The target was the protein deglycase DJ-1.

Target sequence: MQSNRVHYDAVILPGGLGGSNNLAKSSKVKEILQEQEKSGRIIGAICAAPTALHAHGIAKGKTVTSHPSVKDKLDGYTYSEERVVRDGNLITSRGPGTAFEFGIELVRAVRGDDGEAEKLAGPMLIK

Starting minibinder sequence: QFIYEEYFKGLRVEYFIDSNGEIFAIIFLRREPEEDDEDDDDEYEEYKKVLRNLIKVILRFLFQ

Computed backbone of the complex, before any changes:
């Protein structure tokens, strides 16, 4: 219950169908997500886990993605089929095949340093 | 119900068990306060370790 001694830059819901259902039912998860949203810090959800955001009323109206099998359970969001979707504080992704890209975006968002992001992404990625 | 937590560099995972015995988790990522006057090469290796750990935990639950 005491949550304020350590501030977390991101809270991530790791997915799995059963895990996502449990995250959606947990009042502790709701409190954690509401505090994260209130503070403007990063929320991440991959695979089926965006359904827990829906269940808790988190980040309503934002653009999200998810595992395709739960696309129809995300009323109230704008749905995208991109592999990783970031809308402000919210980062979502689709599944095991996008987990690496999801993780990169999460760590980049937590660091928040354009100089560090340029170092990791720019010259090493040949366009 | 909460079971336990694991700590990794820059990462904390809380594990819970439901009434059916299934385990689920929530992950906390924190940019740790580091001595910023240190060499950036060491920070790059820490970044890779944090990322590896984060993805490992995520994948653990995606294959259920």
């Amino acid at each position: 219950m005491q949550s304020n001694r350590v501030h977390y830059d991101a809270v991530i819901l790791p997915g799995g169908l059963g895990g996502s259902n449990n995250l959606a039912k947990s009042s502790k998860v709701k409190e954690i997500l509401q505090e994260q949203e209130k503070s403007g810090r990063i929320i991440g959800a991959i695979c089926a886990a965006p359904t827990a955001l829906h269940a808790h009323g988190i980040a309503k109206g934002k653009t999200v993605t998810s595992h395709p099998s739960v696309k129809d359970k995300l009323d109230g969001y704008t749905y995208s089929e991109e592999r990783v979707v970031r809308d402000g504080n919210l980062i979502t992704s689709r599944g095991p095949g996008t987990a690496f890209e999801f993780g990169i975006e999460l760590v980049r968002a937590v660091r928040g340093d354009d100089g560090e992001a340029e170092k990791l992404a720019g010259p090493m990625l040949i366009k | 119900q909460f079971i336990y937590e694991e700590y990794f560099k820059g990462l904390r995972v809380e594990y819970f068990i439901d009434s059916n015995g299934e385990i689920f988790a929530i992950i906390f990522l924190r940019r740790e306060p580091e001595e910023d006057d240190e060499d950036d090469d060491d920070e790059y290796e820490e970044y890779k370790k944090v990322l590896r750990n984060l993805i490992k935990v995520i994948l653990r639950f995606l294959f259920q």

All structures and binding changes described here were computed from modelled interfaces, and none was measured.

The first step combined I27F and Y44M, and predicted affinity decreased sharply. Phe27 kept the backbone hydrogen bond that the binder's strand made to target Ile12, and still lay against Ile12 and Pro14. Met44, on the helix, added target Arg111 and Glu116 to the Leu120 contact of Tyr44. However, binder Ile26, Leu54 and Leu62 lost their contacts with target Ile32, Leu106 and Ile46, respectively. The bulkier Phe27 may have disturbed the fit, but neither swap was tested alone.

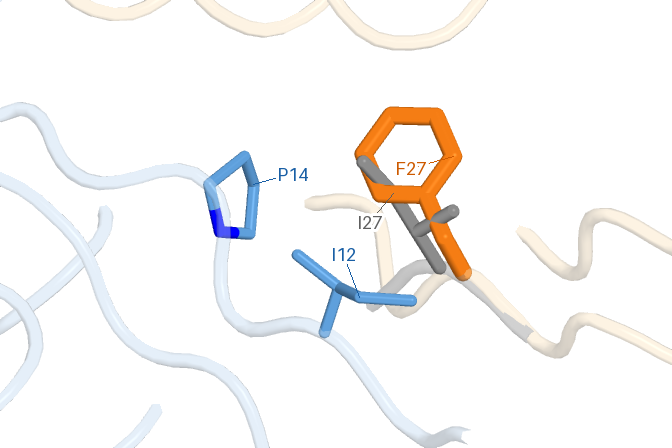
I27F beside target Ile12 and Pro14, with the old side chain in gray, the new one in orange and target residues in blue. The close-ups each come from a single predicted structure, whose polar contacts are dashed; the text goes by what most predictions agree on, which may be fewer bonds.

R12P with D40A, also made on the starting design, gave a poorer predicted binder. Pro12 still touched target Tyr8 but lost the hydrogen bond that Arg12 had made to it. Proline also lacks a backbone NH and usually suits strands badly, so it was the likelier cause. Position 40 had no lasting target contact with either side chain.

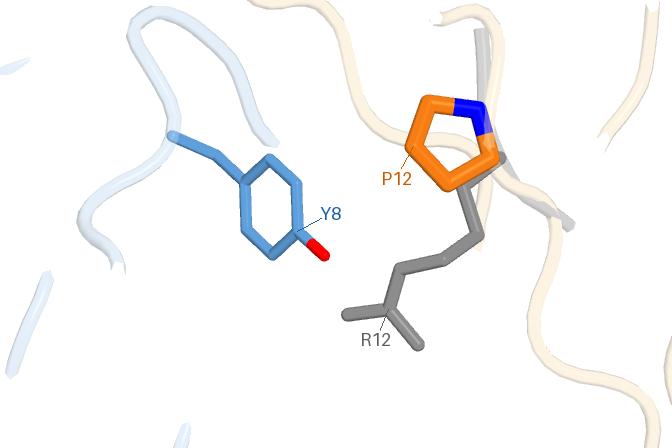
R12P next to target Tyr8.

The pair R30S and E43N was predicted to be tolerated. Binder Arg30 had rested against target Val6, whereas serine only grazed Tyr8, Asp9 and Val110. Asn43 gave up a salt bridge to target Arg111 but also removed a negative charge near Glu116, effects that may have cancelled. The starting design remained the current lead.

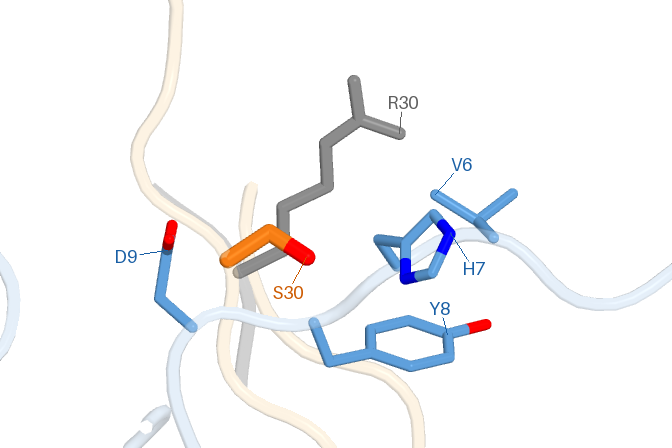
R30S near target Val6, His7, Tyr8 and Asp9.

Predicted affinity held steady with S19E and Y47L. Binder Glu19 formed a new salt bridge to target Lys25, and Leu47 kept the tyrosine's contacts with target Val107 and Leu120 while adding Arg111 and Glu116. These extra contacts brought no net gain, and the pair was not kept.

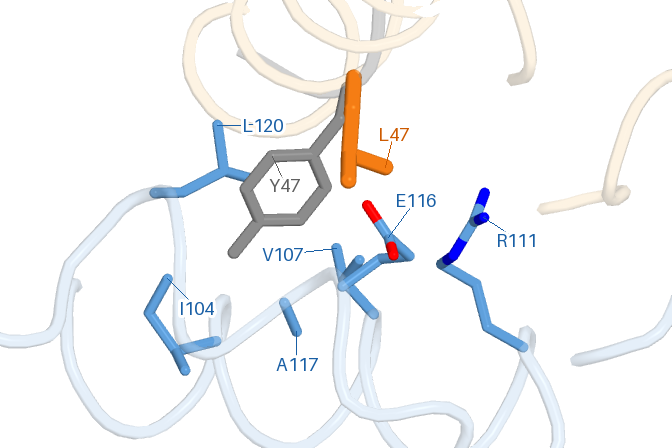
Y47L among target Ile104, Val107, Arg111, Glu116, Ala117 and Leu120.

E38A together with L62I was expected to help, and became the current lead. Binder position 38 stayed clear of the target. Ile62 retained leucine's contacts with target Ile46, Cys47, Gly95 and Pro96, lost Gly15, and gained a backbone hydrogen bond to Gly16. Nearby, binder Gln64 formed backbone bonds to target Leu17 and Gly18. The β-branched side chain may have settled the binder's tail against this glycine-rich segment, although E38A could also have contributed.

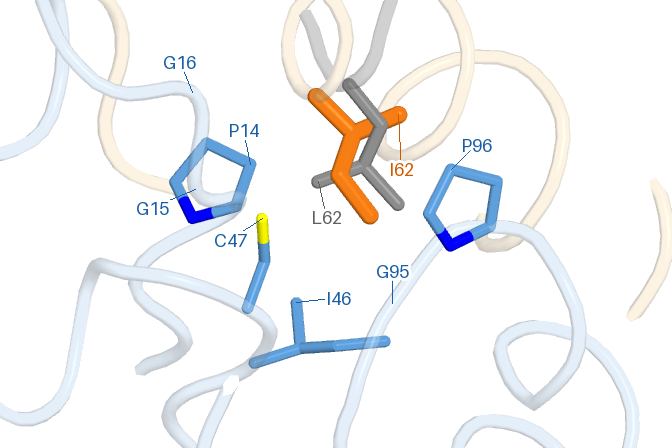
L62I with target Pro14, Gly15, Gly16, Ile46, Cys47, Gly95 and Pro96.

The next step, D18S with E43F, left predicted binding about the same and was set aside. Ser18 lost the aspartate's hydrogen bond to target Asn22, but binder Glu22 supplied one instead, possibly compensating. Glu43 had only brushed target Arg111 in this lead, and Phe43 found no stable partner. The tail's backbone bonds to target Gly16 and Leu17 also disappeared without an evident penalty, which suggested they were not essential.

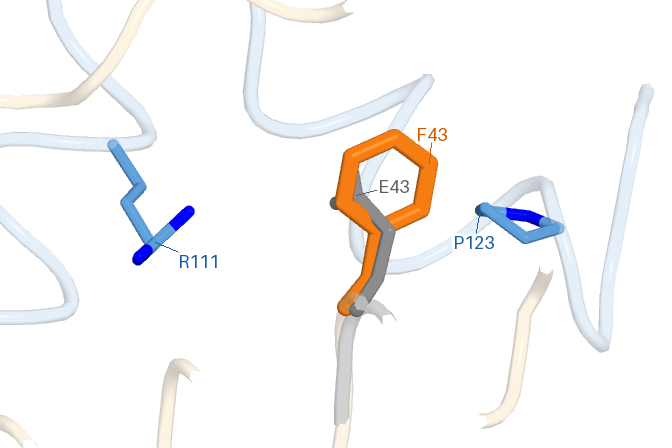
E43F near target Arg111 and Pro123.

E22Q and R31L were predicted to boost binding, and both were carried forward. Binder Glu22 had scarcely reached target Asn22, while Gln22 lay against Gly18. Leu31 preserved the backbone hydrogen bond to target Asp9 and added contacts with Val110 and Arg111. A neutral, hydrophobic residue plausibly suited a spot beside a valine and an arginine better than another positive charge did, though the swaps were not separated. Binder Tyr47 also gained a hydrogen bond to Arg111, while Leu29 lost touch with target Leu106, Val107 and Val110.

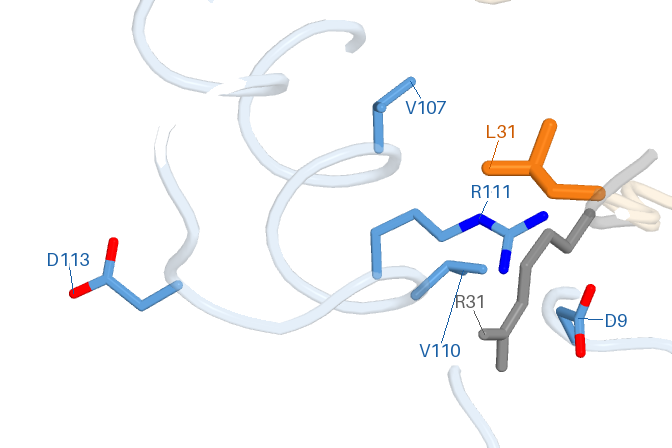
R31L beside target Asp9, Val107, Val110, Arg111 and Asp113.

Adding K48R and V50T made little difference to predicted affinity, so the current lead stood. Binder Lys48 had touched target Leu120. The longer arginine also reached Pro123 and Met124 and hydrogen-bonded to the backbone of Lys119, while position 50 stayed out of the interface. Extending the contact toward the target's C-terminus appeared to offer little.

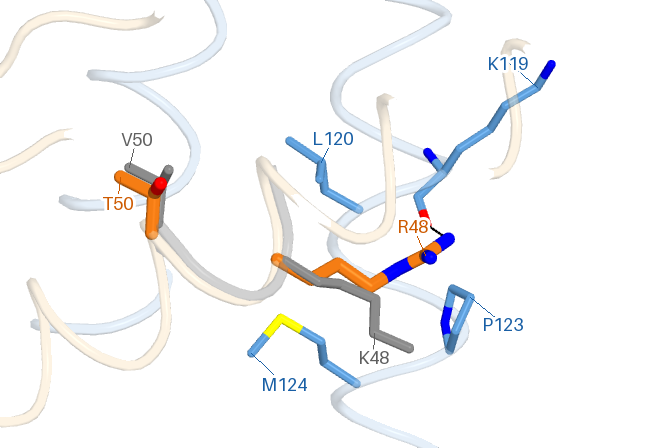
K48R and V50T, shown with target Lys119, Leu120, Pro123 and Met124.

F16A, F24Y and Y47L together produced a better predicted binder, which became the current lead. Ala16 gave up the phenylalanine's contact with target Lys28, and binder Phe2 now lay against Lys28 and Val29. Tyr24 touched target Asn22 and Leu23 just as Phe24 had. Leu47 lost the tyrosine's hydrogen bond to target Arg111 but kept its neighbours and added Ala117, and the backbone of binder Glu32 now bonded to Arg111. Since Y47L had appeared earlier without a net gain, the room opened by Ala16 was one possible explanation, but no swap could be credited alone.

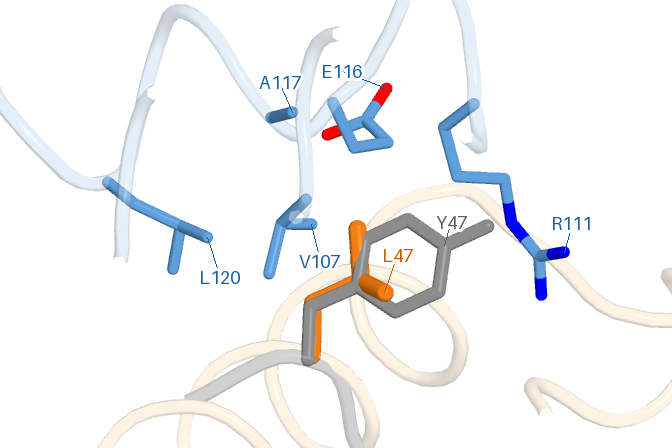
Y47L against target Val107, Arg111, Glu116, Ala117 and Leu120.

The combination of K9P, R52L and I55V was expected neither to help nor to hurt, and was not retained. Binder position 9 remained away from the target. Leu52 reached target Phe100 and Met124, where arginine had made no lasting contact, and Val55 touched Ala99 as well as the Phe100 contacted by isoleucine. More hydrophobic contact here did not translate into a predicted benefit.

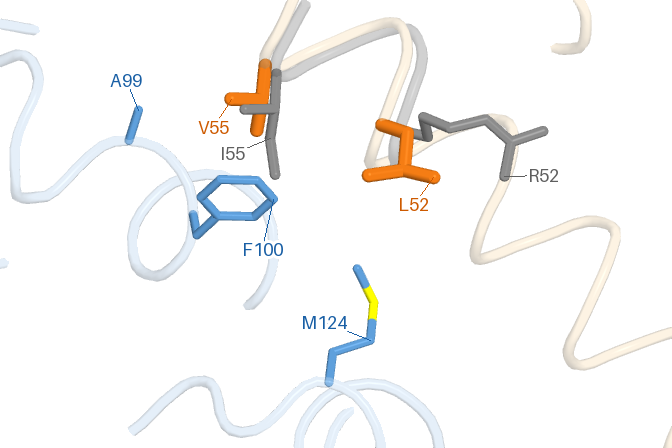
I55V and R52L near target Ala99, Phe100 and Met124.

E6Q, Y24F and I55V were likewise predicted to be tolerated, leaving the current lead in place. Binder position 6 had no regular target partner before or after. Phe24 added target Gly19 to Asn22 and Leu23, and Val55 again met Ala99 and Phe100. Either β-branched residue seemed adequate at position 55.

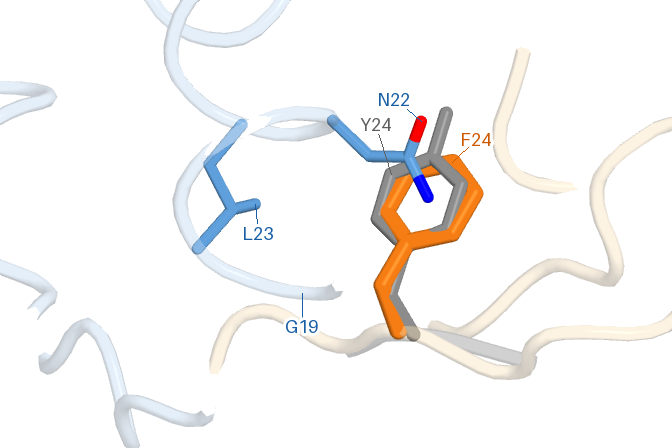
Y24F beside target Gly19, Asn22 and Leu23.

With I3P, D40E and V50T, predicted affinity was essentially unchanged, and the swaps were dropped. Binder positions 3 and 50 stayed outside the interface. Asp40 had sat against the similarly charged target Glu116, and Glu40 no longer did. Any relief may have been offset by binder Leu47 losing target Val107 and Arg111.

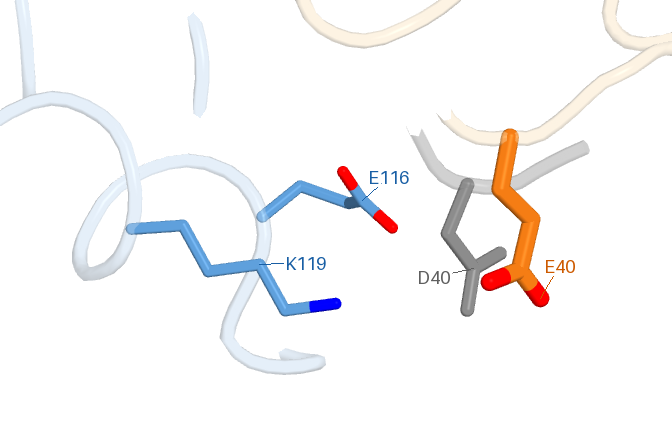
D40E near target Glu116 and Lys119.

Y24F paired with F63Y gave an equally good predicted binder and was not adopted. Position 24 still met target Asn22 and Leu23, and Tyr63 rested on target Pro96 as phenylalanine had. The rings, rather than the hydroxyls, appeared to make these contacts, so F24Y probably did not drive the earlier gain.

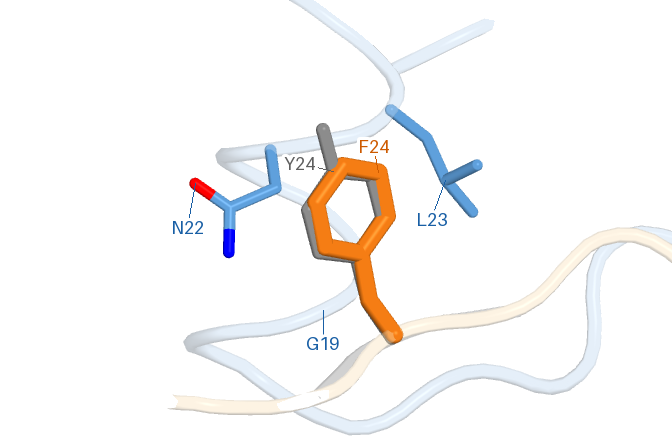
Y24F with target Gly19, Asn22 and Leu23.

A38L and E43D had no clear effect on predicted binding, and the current lead was kept. Binder Leu38, like alanine, stayed off the target. The shorter Asp43 maintained the salt bridge to target Arg111 and withdrew from Glu116, while binder Glu34 lost its own bridge to Arg111. This charged edge again seemed forgiving.

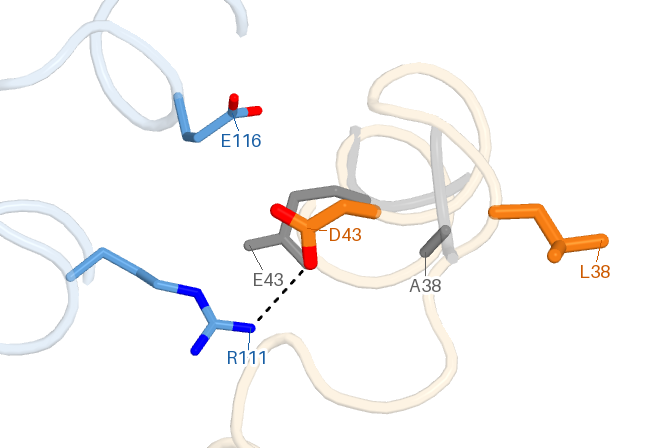
E43D and A38L, shown with target Arg111 and Glu116.

Y24W with L29E was predicted to be severely damaging, and was discarded. The model could no longer place the binder reliably, so the new contacts were unknown. In the current lead, binder Leu29 lay against target Ala10 and made backbone hydrogen bonds to Asp9 and Ala10. Glutamate may have put a charge into a nonpolar site near an aspartate, and tryptophan may have been too large beside target Asn22 and Leu23.

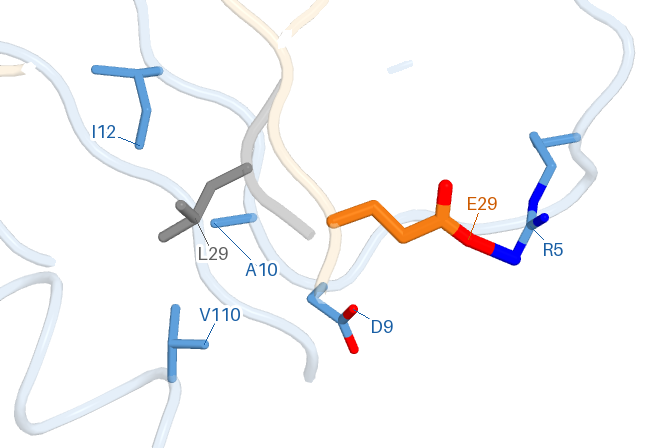
L29E among target Arg5, Asp9, Ala10, Ile12 and Val110.

A25N, L54W and I62V were predicted to diminish binding greatly, again leaving no trustworthy model of the complex, and were not kept. Binder Ala25 had lightly touched target Pro14 and Leu23, Leu54 had met Leu106, and Ile62 had sat against Ile46, Cys47, Gly95 and Pro96. Asparagine or tryptophan could have crowded the interface, and valine could have underfilled its site, but their effects could not be separated.

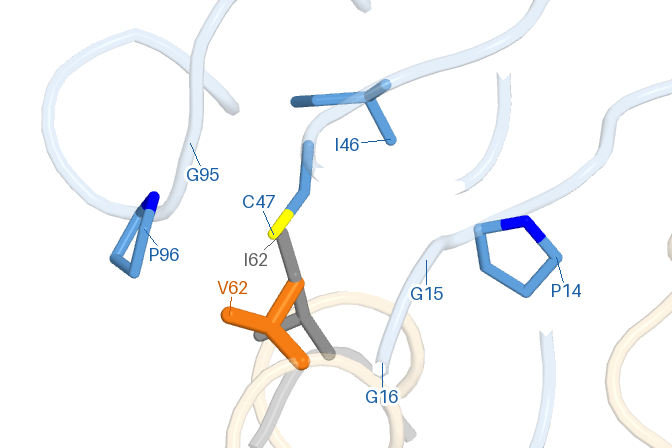
I62V with target Pro14, Gly15, Gly16, Ile46, Cys47, Gly95 and Pro96.

The best design carried F16A, E22Q, F24Y, R31L, E38A, Y47L and L62I. It was a far better predicted binder than the start, with a confidently modelled interface.

Final sequence: QFIYEEYFKGLRVEYAIDSNGQIYAIIFLRLEPEEDDADDDDEYEELKKVLRNLIKVILRFIFQ

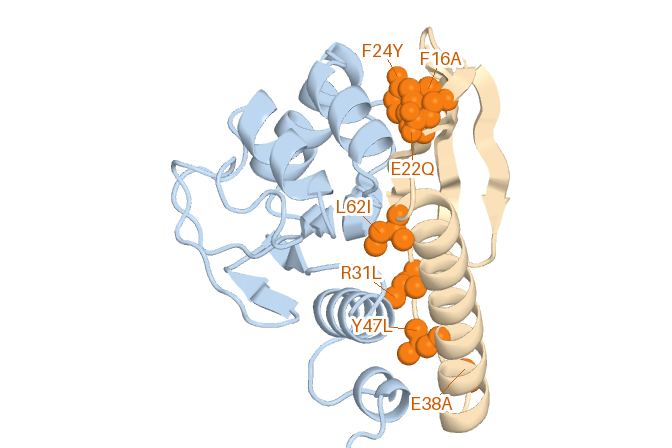
The final complex, with the target in pale blue, the binder in pale orange and side chains that differ from the start as orange spheres.

Overall, the predictions favored a binder strand that paired with the target backbone at Asp9, Ala10 and Ile12, using hydrophobic Ile26, Ile27, Phe28 and Leu29, followed by leucine at 31 beside target Val110 and Arg111. They also favored an aliphatic helix face, with binder Leu47, Leu51, Leu54, Ile55 and Ile58 covering the target from Phe100 to Val107 and at Leu120, and Ile62 beside target Ile46, Cys47 and Pro96. Phenylalanine or tyrosine suited binder positions 24 and 63, and valine could serve at 55. Extra salt bridges and peripheral contacts brought little predicted gain. The changes to avoid, each seen only in combination, were chiefly larger aromatics at 24, 27 or 54, charge at 29 and proline at 12, with asparagine at 25, methionine at 44 and valine at 62 also suspect.